The target was a PaaX family transcriptional regulator from Acinetobacter, possibly a single domain of it.

Target sequence: MSLNAKSFIIDLLLASGGQTLSIKQLVSAAHILNISENNTRVAVTRLCQEEMIESVARGQYKLTANAERWGSIVIHRNHRLRRTKAWNQHYLAVLTTSLGRTDRTALNRREKILKHTGFRELETGFFVRPDNLNLTLDELKTELTQQGLENAATLMQVAAFDPATQTQISTLWDTQKLNQRYEKYSVQLKQWLTHAQDMHPLNLARESFLLGRETIALMLTDPLLPSPLVDTASREDFFQAVLQLDHIGQETWRKLNQDHLN

Starting nanobody, numbered sequentially along the chain: QVQLQESGGGLVQPGGSLRLSCSASGSFSTILDMGWYRQALGKQRELVANIDLERSADYIDSVKGRFTISRDNAKNMVYLQMNSLKPEDTAVYFCNAEAIEYRWILYGVDYWGQGTQVTVSS

Modelled complex:
Amino acid sequence: MSLNAKSFIIDLLLASGGQTLSIKQLVSAAHILNISENNTRVAVTRLCQEEMIESVARGQYKLTANAERWGSIVIHRNHRLRRTKAWNQHYLAVLTTSLGRTDRTALNRREKILKHTGFRELETGFFVRPDNLNLTLDELKTELTQQGLENAATLMQVAAFDPATQTQISTLWDTQKLNQRYEKYSVQLKQWLTHAQDMHPLNLARESFLLGRETIALMLTDPLLPSPLVDTASREDFFQAVLQLDHIGQETWRKLNQDHLN
Amino acid sequence: QVQLQESGGGLVQPGGSLRLSCSASGSFSTILDMGWYRQALGKQRELVANIDLERSADYIDSVKGRFTISRDNAKNMVYLQMNSLKPEDTAVYFCNAEAIEYRWILYGVDYWGQGTQVTVSS
């Protein structure tokens, strides 16, 4: 059983600054992660069919212009959605009851987008979160619909809920687990970053990729709850460590492609 | 894009043990949550155990202390060790995973295995 070759190839080409890589370079890089030559070649064929990469000469590949644009747009959108402001103790809410529930693909996408933007379902079709995102309602709706939320969903700001409902809302997130995550990974990543300075380049490439997969996913799916619901300083330490890990990983893979895999 | 393949089901006597395995393959960057659900004949599918990316596990009350969920993130495997099995544990057990296709995508998609039969008969 092998690691996913398609996602690795896209990450590698992005880290190379959009440069062309040969099939030999792709196979050699994939072997660092125990991805077989056969799986690498199959993944290249599929990525070409999906128009994510293109052949520019025999056995030489680069990201398509559309794939590069897609990557840039996704990264910038994530940064916009993840900017926060001081919490005014109000709420954001999304009402989806007019959208039906019979199209299961649409329903799944709707619920995943809202969950990973930090909303939780208070009642069927009614989602809430603290109003601490640094976006207007119009900007937030634009970002959510660009990710696939149906345009007919209603976004609103809610000044208050009755006390029993506010208590119910406070239980929608496991804030203790979130704070434990922030502390655990801050320590683990800072220790790893210290050891990275003396790590052999192949081990550095492998460990930065594998650790990055997990920690970037945790950062991007974090609900971004405000103080005092979570320890926001601890979260910021965790996020900065993840970004530093990703930077080191991209630099390491870029250097390996230029100096050692050519 | 993602295929989930269960194994390890079968017939066992009350008090016996089984270990279910599930492998995830296909096109993905990261798997967030993995879990086991079950569906007994004539009943709704119910959660049995869930394990997140950080290996934090949750169980329904009826299996606590008897079942243990674990995952191997390097191999994209999830396991359910089922001990002290009872006739009421008889069901088709389904593997579930939420998978992200590329590392900078904000959300994943749920995938389901085809299920494996567990039968506990007296």

All structures and binding effects described here were computed, and none was measured.

The first variant carried Trp104→Gly in CDR3. The tryptophan had lain against the target's Ile216 and Asp246 and hydrogen-bonded through its backbone to Asn78. Predicted binding was improved, and this became the running best. Gly104 only grazed the target's Trp70 and Val74. The binder's Arg103 and Ile105 lost packing, while its Phe28 met the target's Asn4. A small, flexible residue may have let the loop settle more easily.

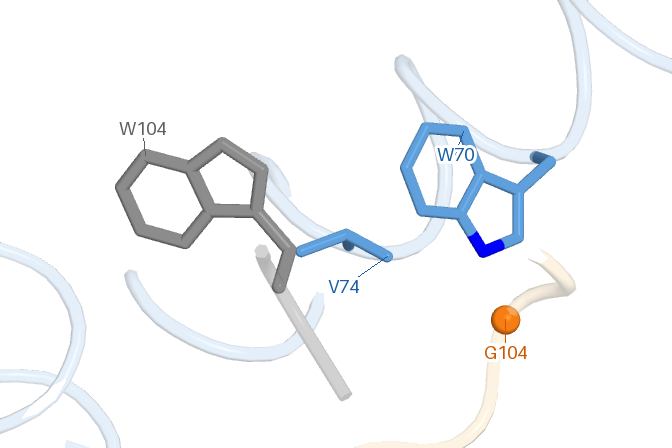
Trp104→Gly near the target's Trp70 and Val74, with the old binder laid onto the new pose (old side chain gray, new orange, target residues blue). Throughout, dashed lines are the polar contacts of just the one model drawn; the discussion ignores those that don't recur across predictions.

Ser29→Phe altered a CDR1 residue whose backbone hydrogen-bonded to the target's Arg213. Predicted binding was unchanged, and the substitution was not kept. Phe29 retained the bond and added packing against Arg213 and Ile216. Contacts lost by the binder's Thr30 and Tyr107 may have offset this.

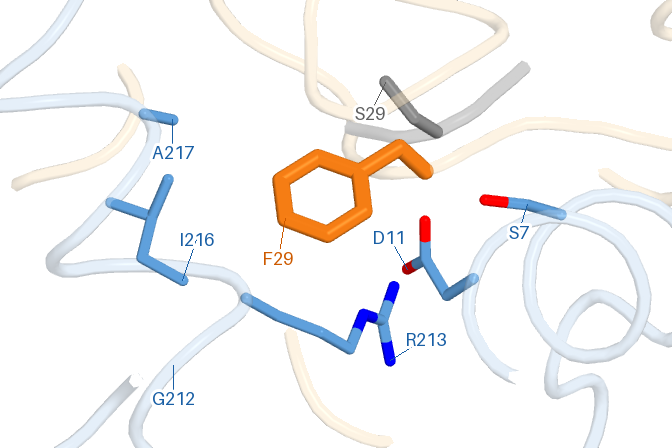
Ser29→Phe among the target's Arg213, Ile216 and Ala217.

Ile105→Leu replaced a CDR3 side chain that only brushed the target's Trp70. The variant was predicted to bind worse and was dropped. Leu105 rested more fully against Trp70, but the binder's Phe28 and Tyr107 lost packing with the target's Asn4 and Lys112, respectively. The new shape may have unsettled the surrounding loops.

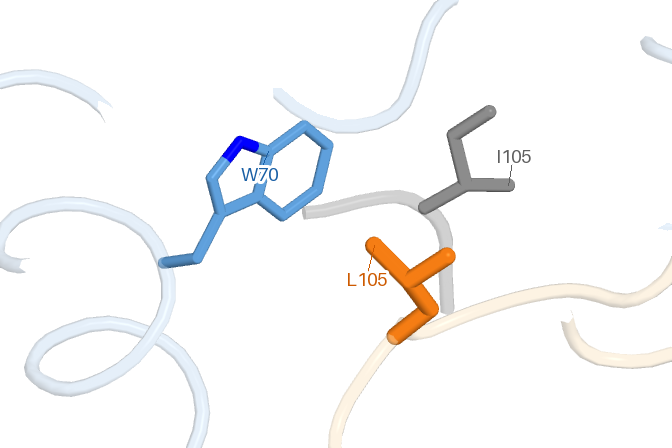
Ile105→Leu beside the target's Trp70.

In Ser29→Phe + Tyr102→Glu, the serine had supplied the backbone bond to the target's Arg213, and the CDR3 tyrosine had lain against the target's Met52 and Trp70. Predicted binding stayed about level, so the running best stood. Phe29 now skimmed the target's Asn4 and Ser7, and Glu102 hardly reached Trp70. The contacts did not explain why these losses were tolerated.

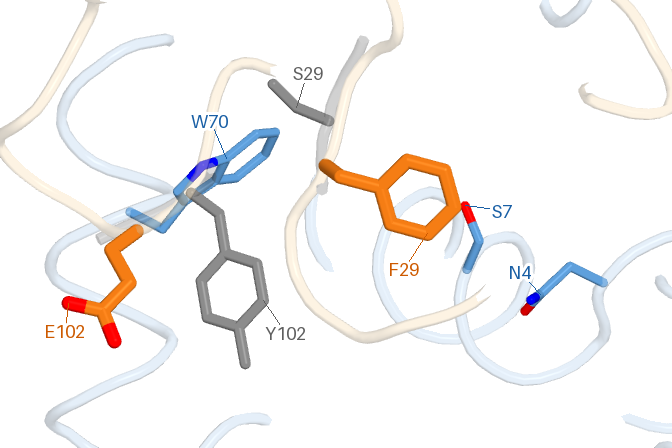
Ser29→Phe + Tyr102→Glu with the target's Asn4, Ser7 and Trp70, the old binder laid onto the new pose.

Leu106→Lys put a charge where a CDR3 leucine had touched the target's Val74, Arg77 and Gln147. There was no predicted gain or loss, and leucine was retained. Lys106 made no lasting target contact, and the binder's Tyr107 lost some packing while its Ile100 and Ile105 gained some. The leucine side chain appeared dispensable in this design.

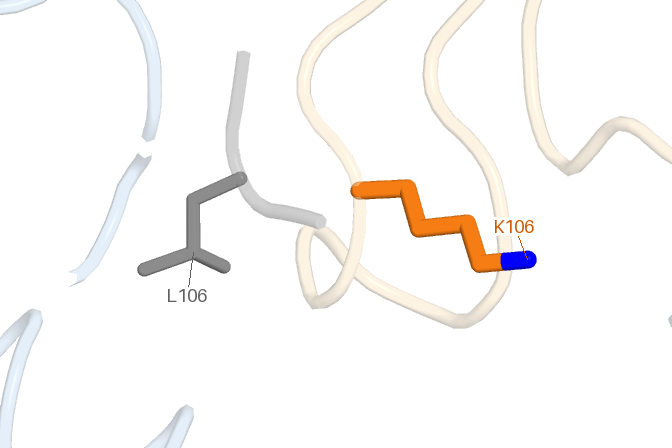
Leu106→Lys, with the old binder laid onto the new pose and no target residue near enough to draw.

Tyr102→Leu + Tyr107→Gly + Asp110→Glu changed three CDR3 residues. Tyr102 had touched the target's Met52 and Trp70. Tyr107 had hydrogen-bonded to the target's Arg109 and lain against it, Lys112, Ile113, His116 and Gln147. Asp110 had formed a hydrogen bond with the target's Asn108 and a salt bridge with Lys112. By the model, the variant was far less likely to bind, and it was discarded. It could not be placed reliably on the target. Removing the broad Tyr107 ring was a plausible cause, although no variant tested that alone.

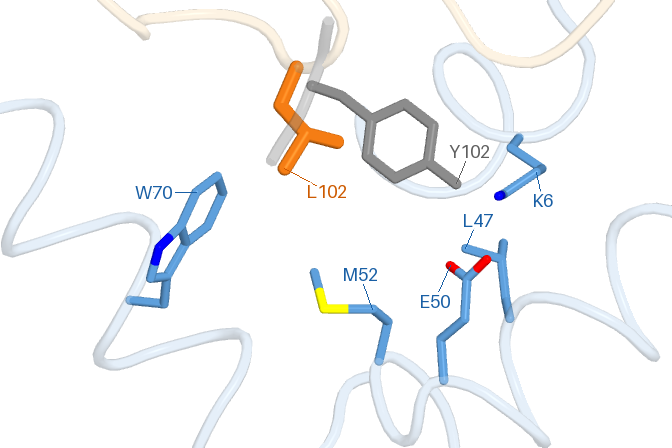
Tyr102→Leu with the target's Leu47, Glu50, Met52 and Trp70.

Arg55→Ser replaced a CDR2 arginine that formed a salt bridge with the target's Glu214. Predicted binding was reduced, and arginine stayed. Ser55 had no persistent contact with the target. Being short and neutral, it could not replace the charge pair, which probably accounted for the loss.

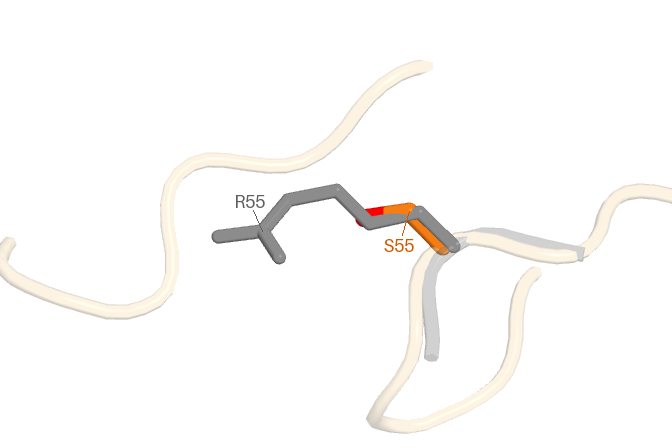
Arg55→Ser, with the old binder laid onto the new pose and no target residue within drawing range.

Leu53→Ile + Gly104→Asn involved a CDR2 leucine set against the target's Glu214 and Leu218, and the glycine that grazed the target's Trp70 and Val74. The pair was predicted to bind more weakly and was not adopted. Ile53 kept the same partners, and Asn104 only brushed Trp70. The contacts offered little explanation, though either isoleucine's branching or the loss of glycine's flexibility could have mattered.

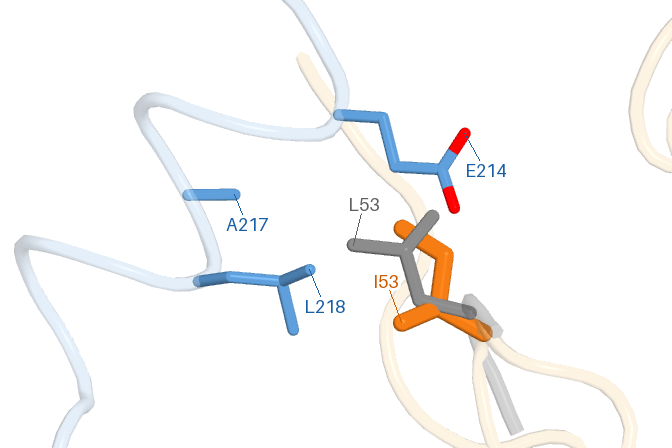
Leu53→Ile against the target's Glu214, Ala217 and Leu218.

The next variant combined Ser29→Phe + Thr30→Ser + Ile105→Leu. Ser29 and Thr30 had both hydrogen-bonded to the target's Arg213, Thr30 had also touched Ala217, and Ile105 had brushed Trp70. A predicted gain made this the running best. Phe29 kept its backbone bond and nestled against the target's Trp70, Ile216 and Ala217. Ser30 made only faint contact, and Leu105 lay against the target's Gln147. Neither Phe29 nor Leu105 had helped alone, so the smaller Ser30 may have made room for the ring, but its effect was not isolated.

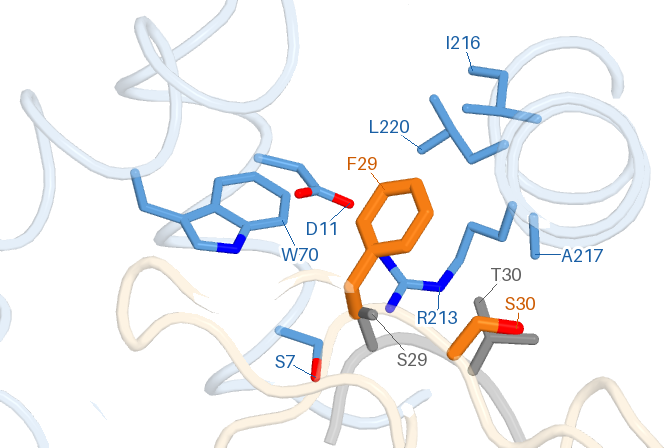
Ser29→Phe + Thr30→Ser with the target's Trp70, Arg213, Ile216, Ala217 and Leu220.

In the new running best, Tyr102 touched the target's Ser7, Ile10, Met52 and Trp70 and hydrogen-bonded to Asp11 and the Ser7 backbone, while Gly104 skimmed Trp70 and Ile73. Tyr102→Phe + Gly104→Trp produced a large predicted loss and was rejected. Phe102 kept only Ile10 and Trp70. Trp104 met the target's Leu14, Trp70, Gly71, Val74 and Ile75 and made a backbone bond to Asn78. However, the binder sat differently, and its Tyr107 lost packing with the target's Arg109 and Lys112. The bulky indole may have gained its contacts at the expense of the overall fit.

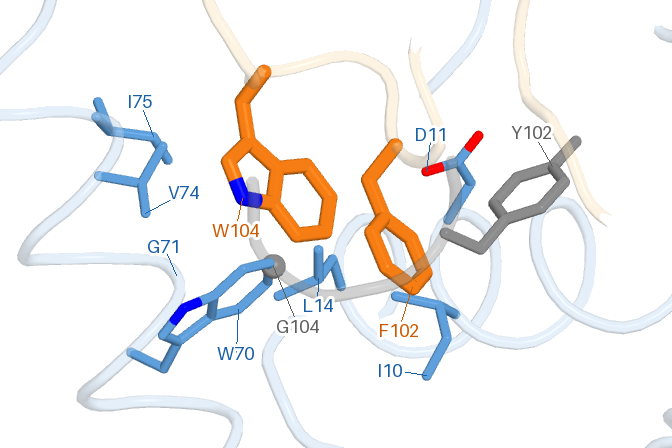
Tyr102→Phe + Gly104→Trp near the target's Ile10, Leu14, Trp70, Val74 and Ile75, the old binder laid onto the new pose.

Glu54→Asp + Tyr102→Lys + Leu106→Gly again replaced that tyrosine. Glu54 in CDR2 had formed a salt bridge with the target's Arg181 and touched Tyr185 and Leu218. Leu106 had lain against the target's Arg77 and made a backbone bond to Gln147. The variant was predicted to bind worse and was set aside. Asp54 preserved the salt bridge but lost Leu218, Lys102 retained only Trp70, and Gly106 made only glancing contacts. The loss could not be assigned to one substitution.

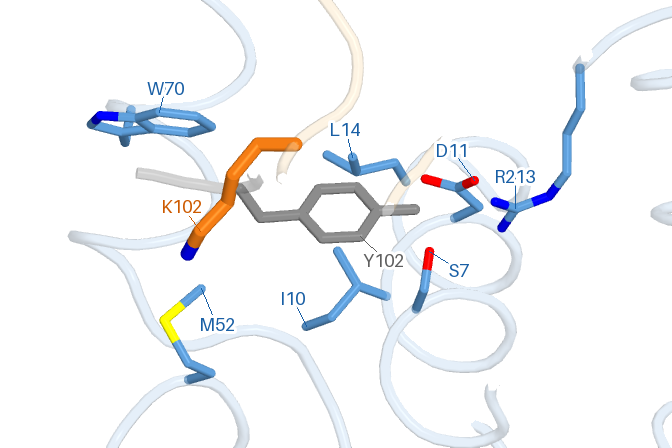
Tyr102→Lys with the target's Ser7, Ile10, Asp11, Met52 and Trp70.

Tyr102→Phe alone removed the hydroxyl from the residue that hydrogen-bonded to the target's Ser7 and Asp11. Predicted binding was essentially unchanged, and tyrosine was kept. Phe102 lost those bonds but still lay against the target's Ser7, Ile10, Met52 and Trp70, suggesting that the hydroxyl added little. This also pointed to Trp104 as the main cause of the earlier paired loss.

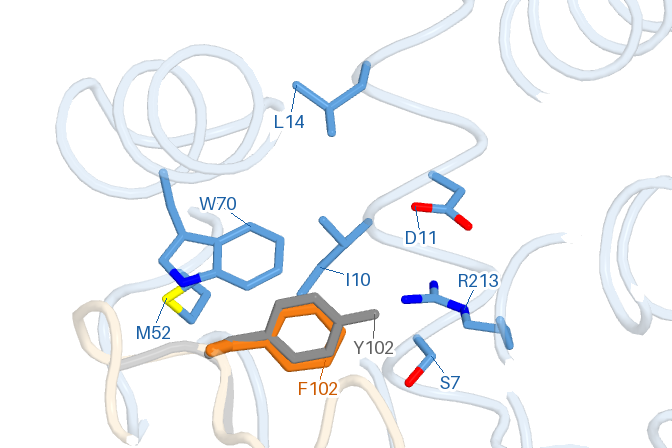
Tyr102→Phe among the target's Ser7, Ile10, Asp11, Met52 and Trp70.

Gly26→Asn + Leu32→Lys altered CDR1, where the glycine backbone hydrogen-bonded to the target's Asn4 and the leucine lightly touched His116, Ala217 and Thr221. Predicted binding was sharply reduced, and neither substitution was retained. The model found no dependable binding arrangement. A side chain at position 26 may have distorted the loop, or a charge at position 32 may have suited its surroundings poorly.

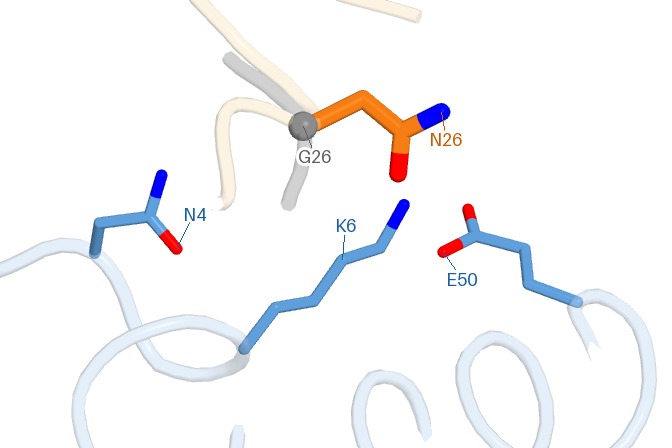
Gly26→Asn near the target's Asn4, Lys6 and Glu50, with the variant laid onto the earlier design's pose.

Gly26→Leu + Tyr102→His + Leu105→Phe replaced the same glycine, the tyrosine spanning the target's Ile10, Met52 and Trp70, and the leucine beside its Gln147. This variant was predicted to bind far more weakly and was dropped. The binder changed position, all three new residues made only marginal contact, and the backbone bond to the target's Asn4 disappeared. Both variants lacking Gly26 had thus fared badly, although each carried other changes.

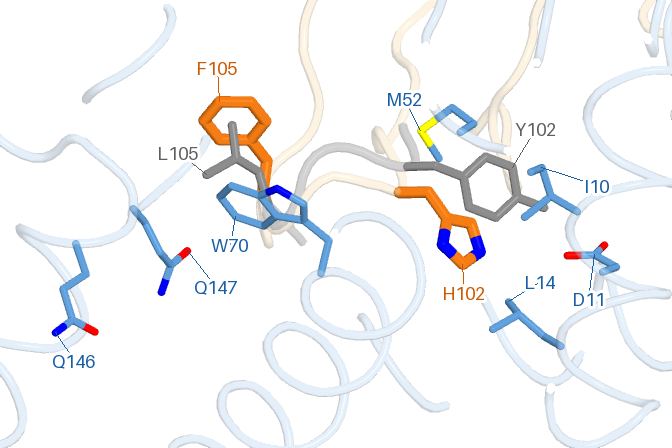
Tyr102→His + Leu105→Phe with the target's Asp11, Trp70 and Gln147.

Tyr102→Thr put a small side chain in place of the ring that touched the target's Ser7, Ile10, Met52 and Trp70. The result was a predicted loss, leaving the running best in place. Thr102 reached only Trp70 and lacked the hydrogen bonds. Since phenylalanine had been tolerated, lost packing was the likelier cause. The ring's value may have depended on context, as glutamate had been tolerated alongside Phe29 in an earlier design.

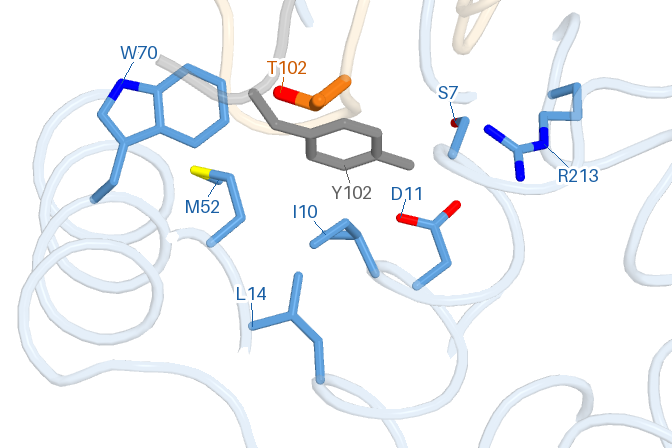
Tyr102→Thr with the target's Ser7, Ile10, Met52 and Trp70.

Arg103→Asn + Leu105→Lys changed a CDR3 arginine that scarcely reached the target's Trp70 and the leucine resting on its Gln147. The variant was predicted to bind more tightly and became the running best. Asn103 remained peripheral, while Lys105 kept the packing and added a hydrogen bond to the Gln147 backbone. The binder's Gly26 also gained a backbone bond to the target's Ser7, and its Tyr102 reached Leu14. Lysine's long chain and polar tip may have suited this site, though the two substitutions were not separated.

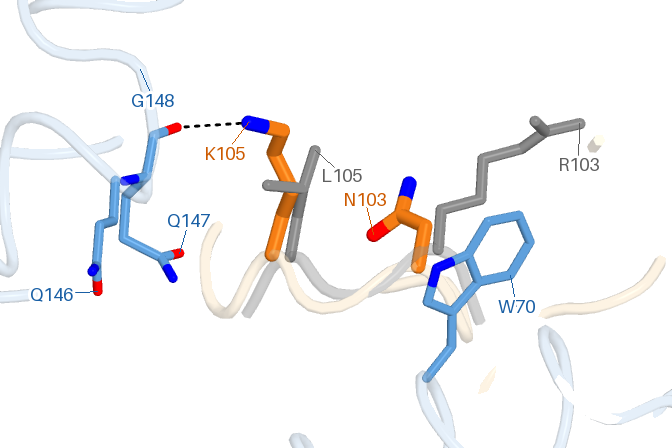
Arg103→Asn + Leu105→Lys near the target's Trp70, Gln146, Gln147 and Gly148.

Leu32→Val + Asn103→Met replaced residues with only slight contacts, the leucine to the target's His116, Ala217 and Thr221 and the asparagine to Trp70. Predicted binding was reduced, and the variant was not kept. Val32 merely grazed Thr221. Met103 lay against the target's Met52, Asn66 and Ala67, but the binder's Leu106 lost its backbone bond to Gln147. The new packing may have drawn CDR3 away from that residue.

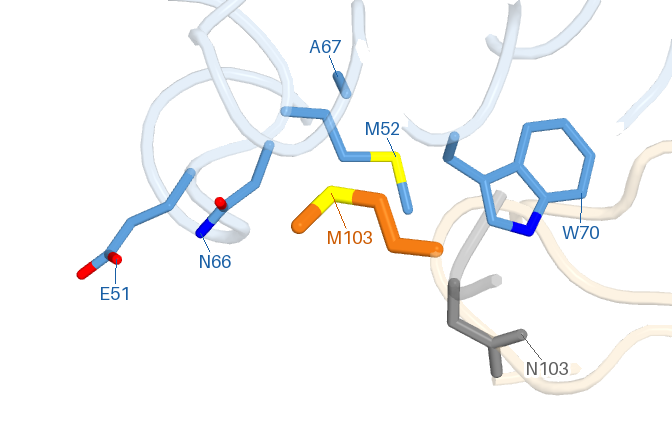
Asn103→Met with the target's Met52, Asn66, Ala67 and Trp70.

The best design overall carried Ser29→Phe + Thr30→Ser + Arg103→Asn + Trp104→Gly + Ile105→Lys. It was predicted to bind far better than the starting nanobody, with a confidently modelled interface.

Final sequence: QVQLQESGGGLVQPGGSLRLSCSASGSFFSILDMGWYRQALGKQRELVANIDLERSADYIDSVKGRFTISRDNAKNMVYLQMNSLKPEDTAVYFCNAEAIEYNGKLYGVDYWGQGTQVTVSS

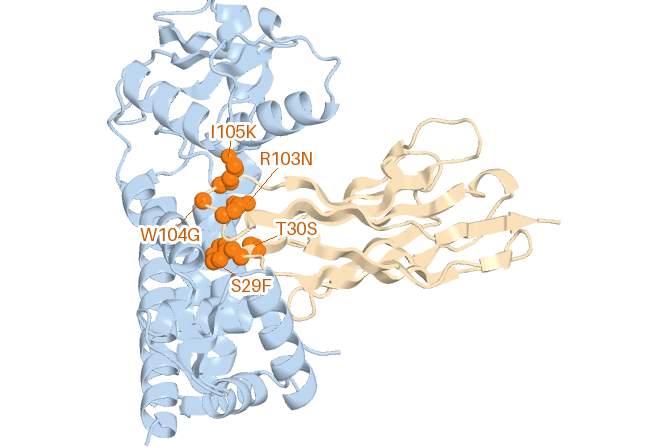
The whole final complex, with the target pale blue, the binder pale orange and side chains that differ from the start shown as orange spheres.

The predictions favored a binder that engaged this largely helical surface with all three loops. In CDR1, they favored Gly26, whose backbone bonded to the target's Asn4 and Ser7, and an aromatic Phe29 against the target's Ile216 and Leu220, accompanied by a small Ser30. CDR2 supplied complementary charges, pairing the binder's Asp52, Glu54 and Arg55 with the target's Lys177, Arg181 and Glu214, respectively, while the binder's Leu53 covered Leu218. Of these, only Arg55 was tested alone.

In CDR3, the favored pattern was an aromatic ring at position 102 near the target's Ile10, Leu14 and Met52, glycine at 104, and lysine at 105, introduced with Asn103, to engage the target's Gln147. The binder's Tyr107 spanned the target's Arg109, Lys112, Ile113 and His116, and its acidic Glu98 and Asp110 paired with Lys112.

The predictions argued against a bulky residue at binder position 104, a small one at 102, and loss of the positive charge at 55. Combined substitutions also suggested leaving Gly26, Leu32 and Tyr107 alone. Added local packing did not improve predicted binding reliably, particularly when contacts elsewhere were lost.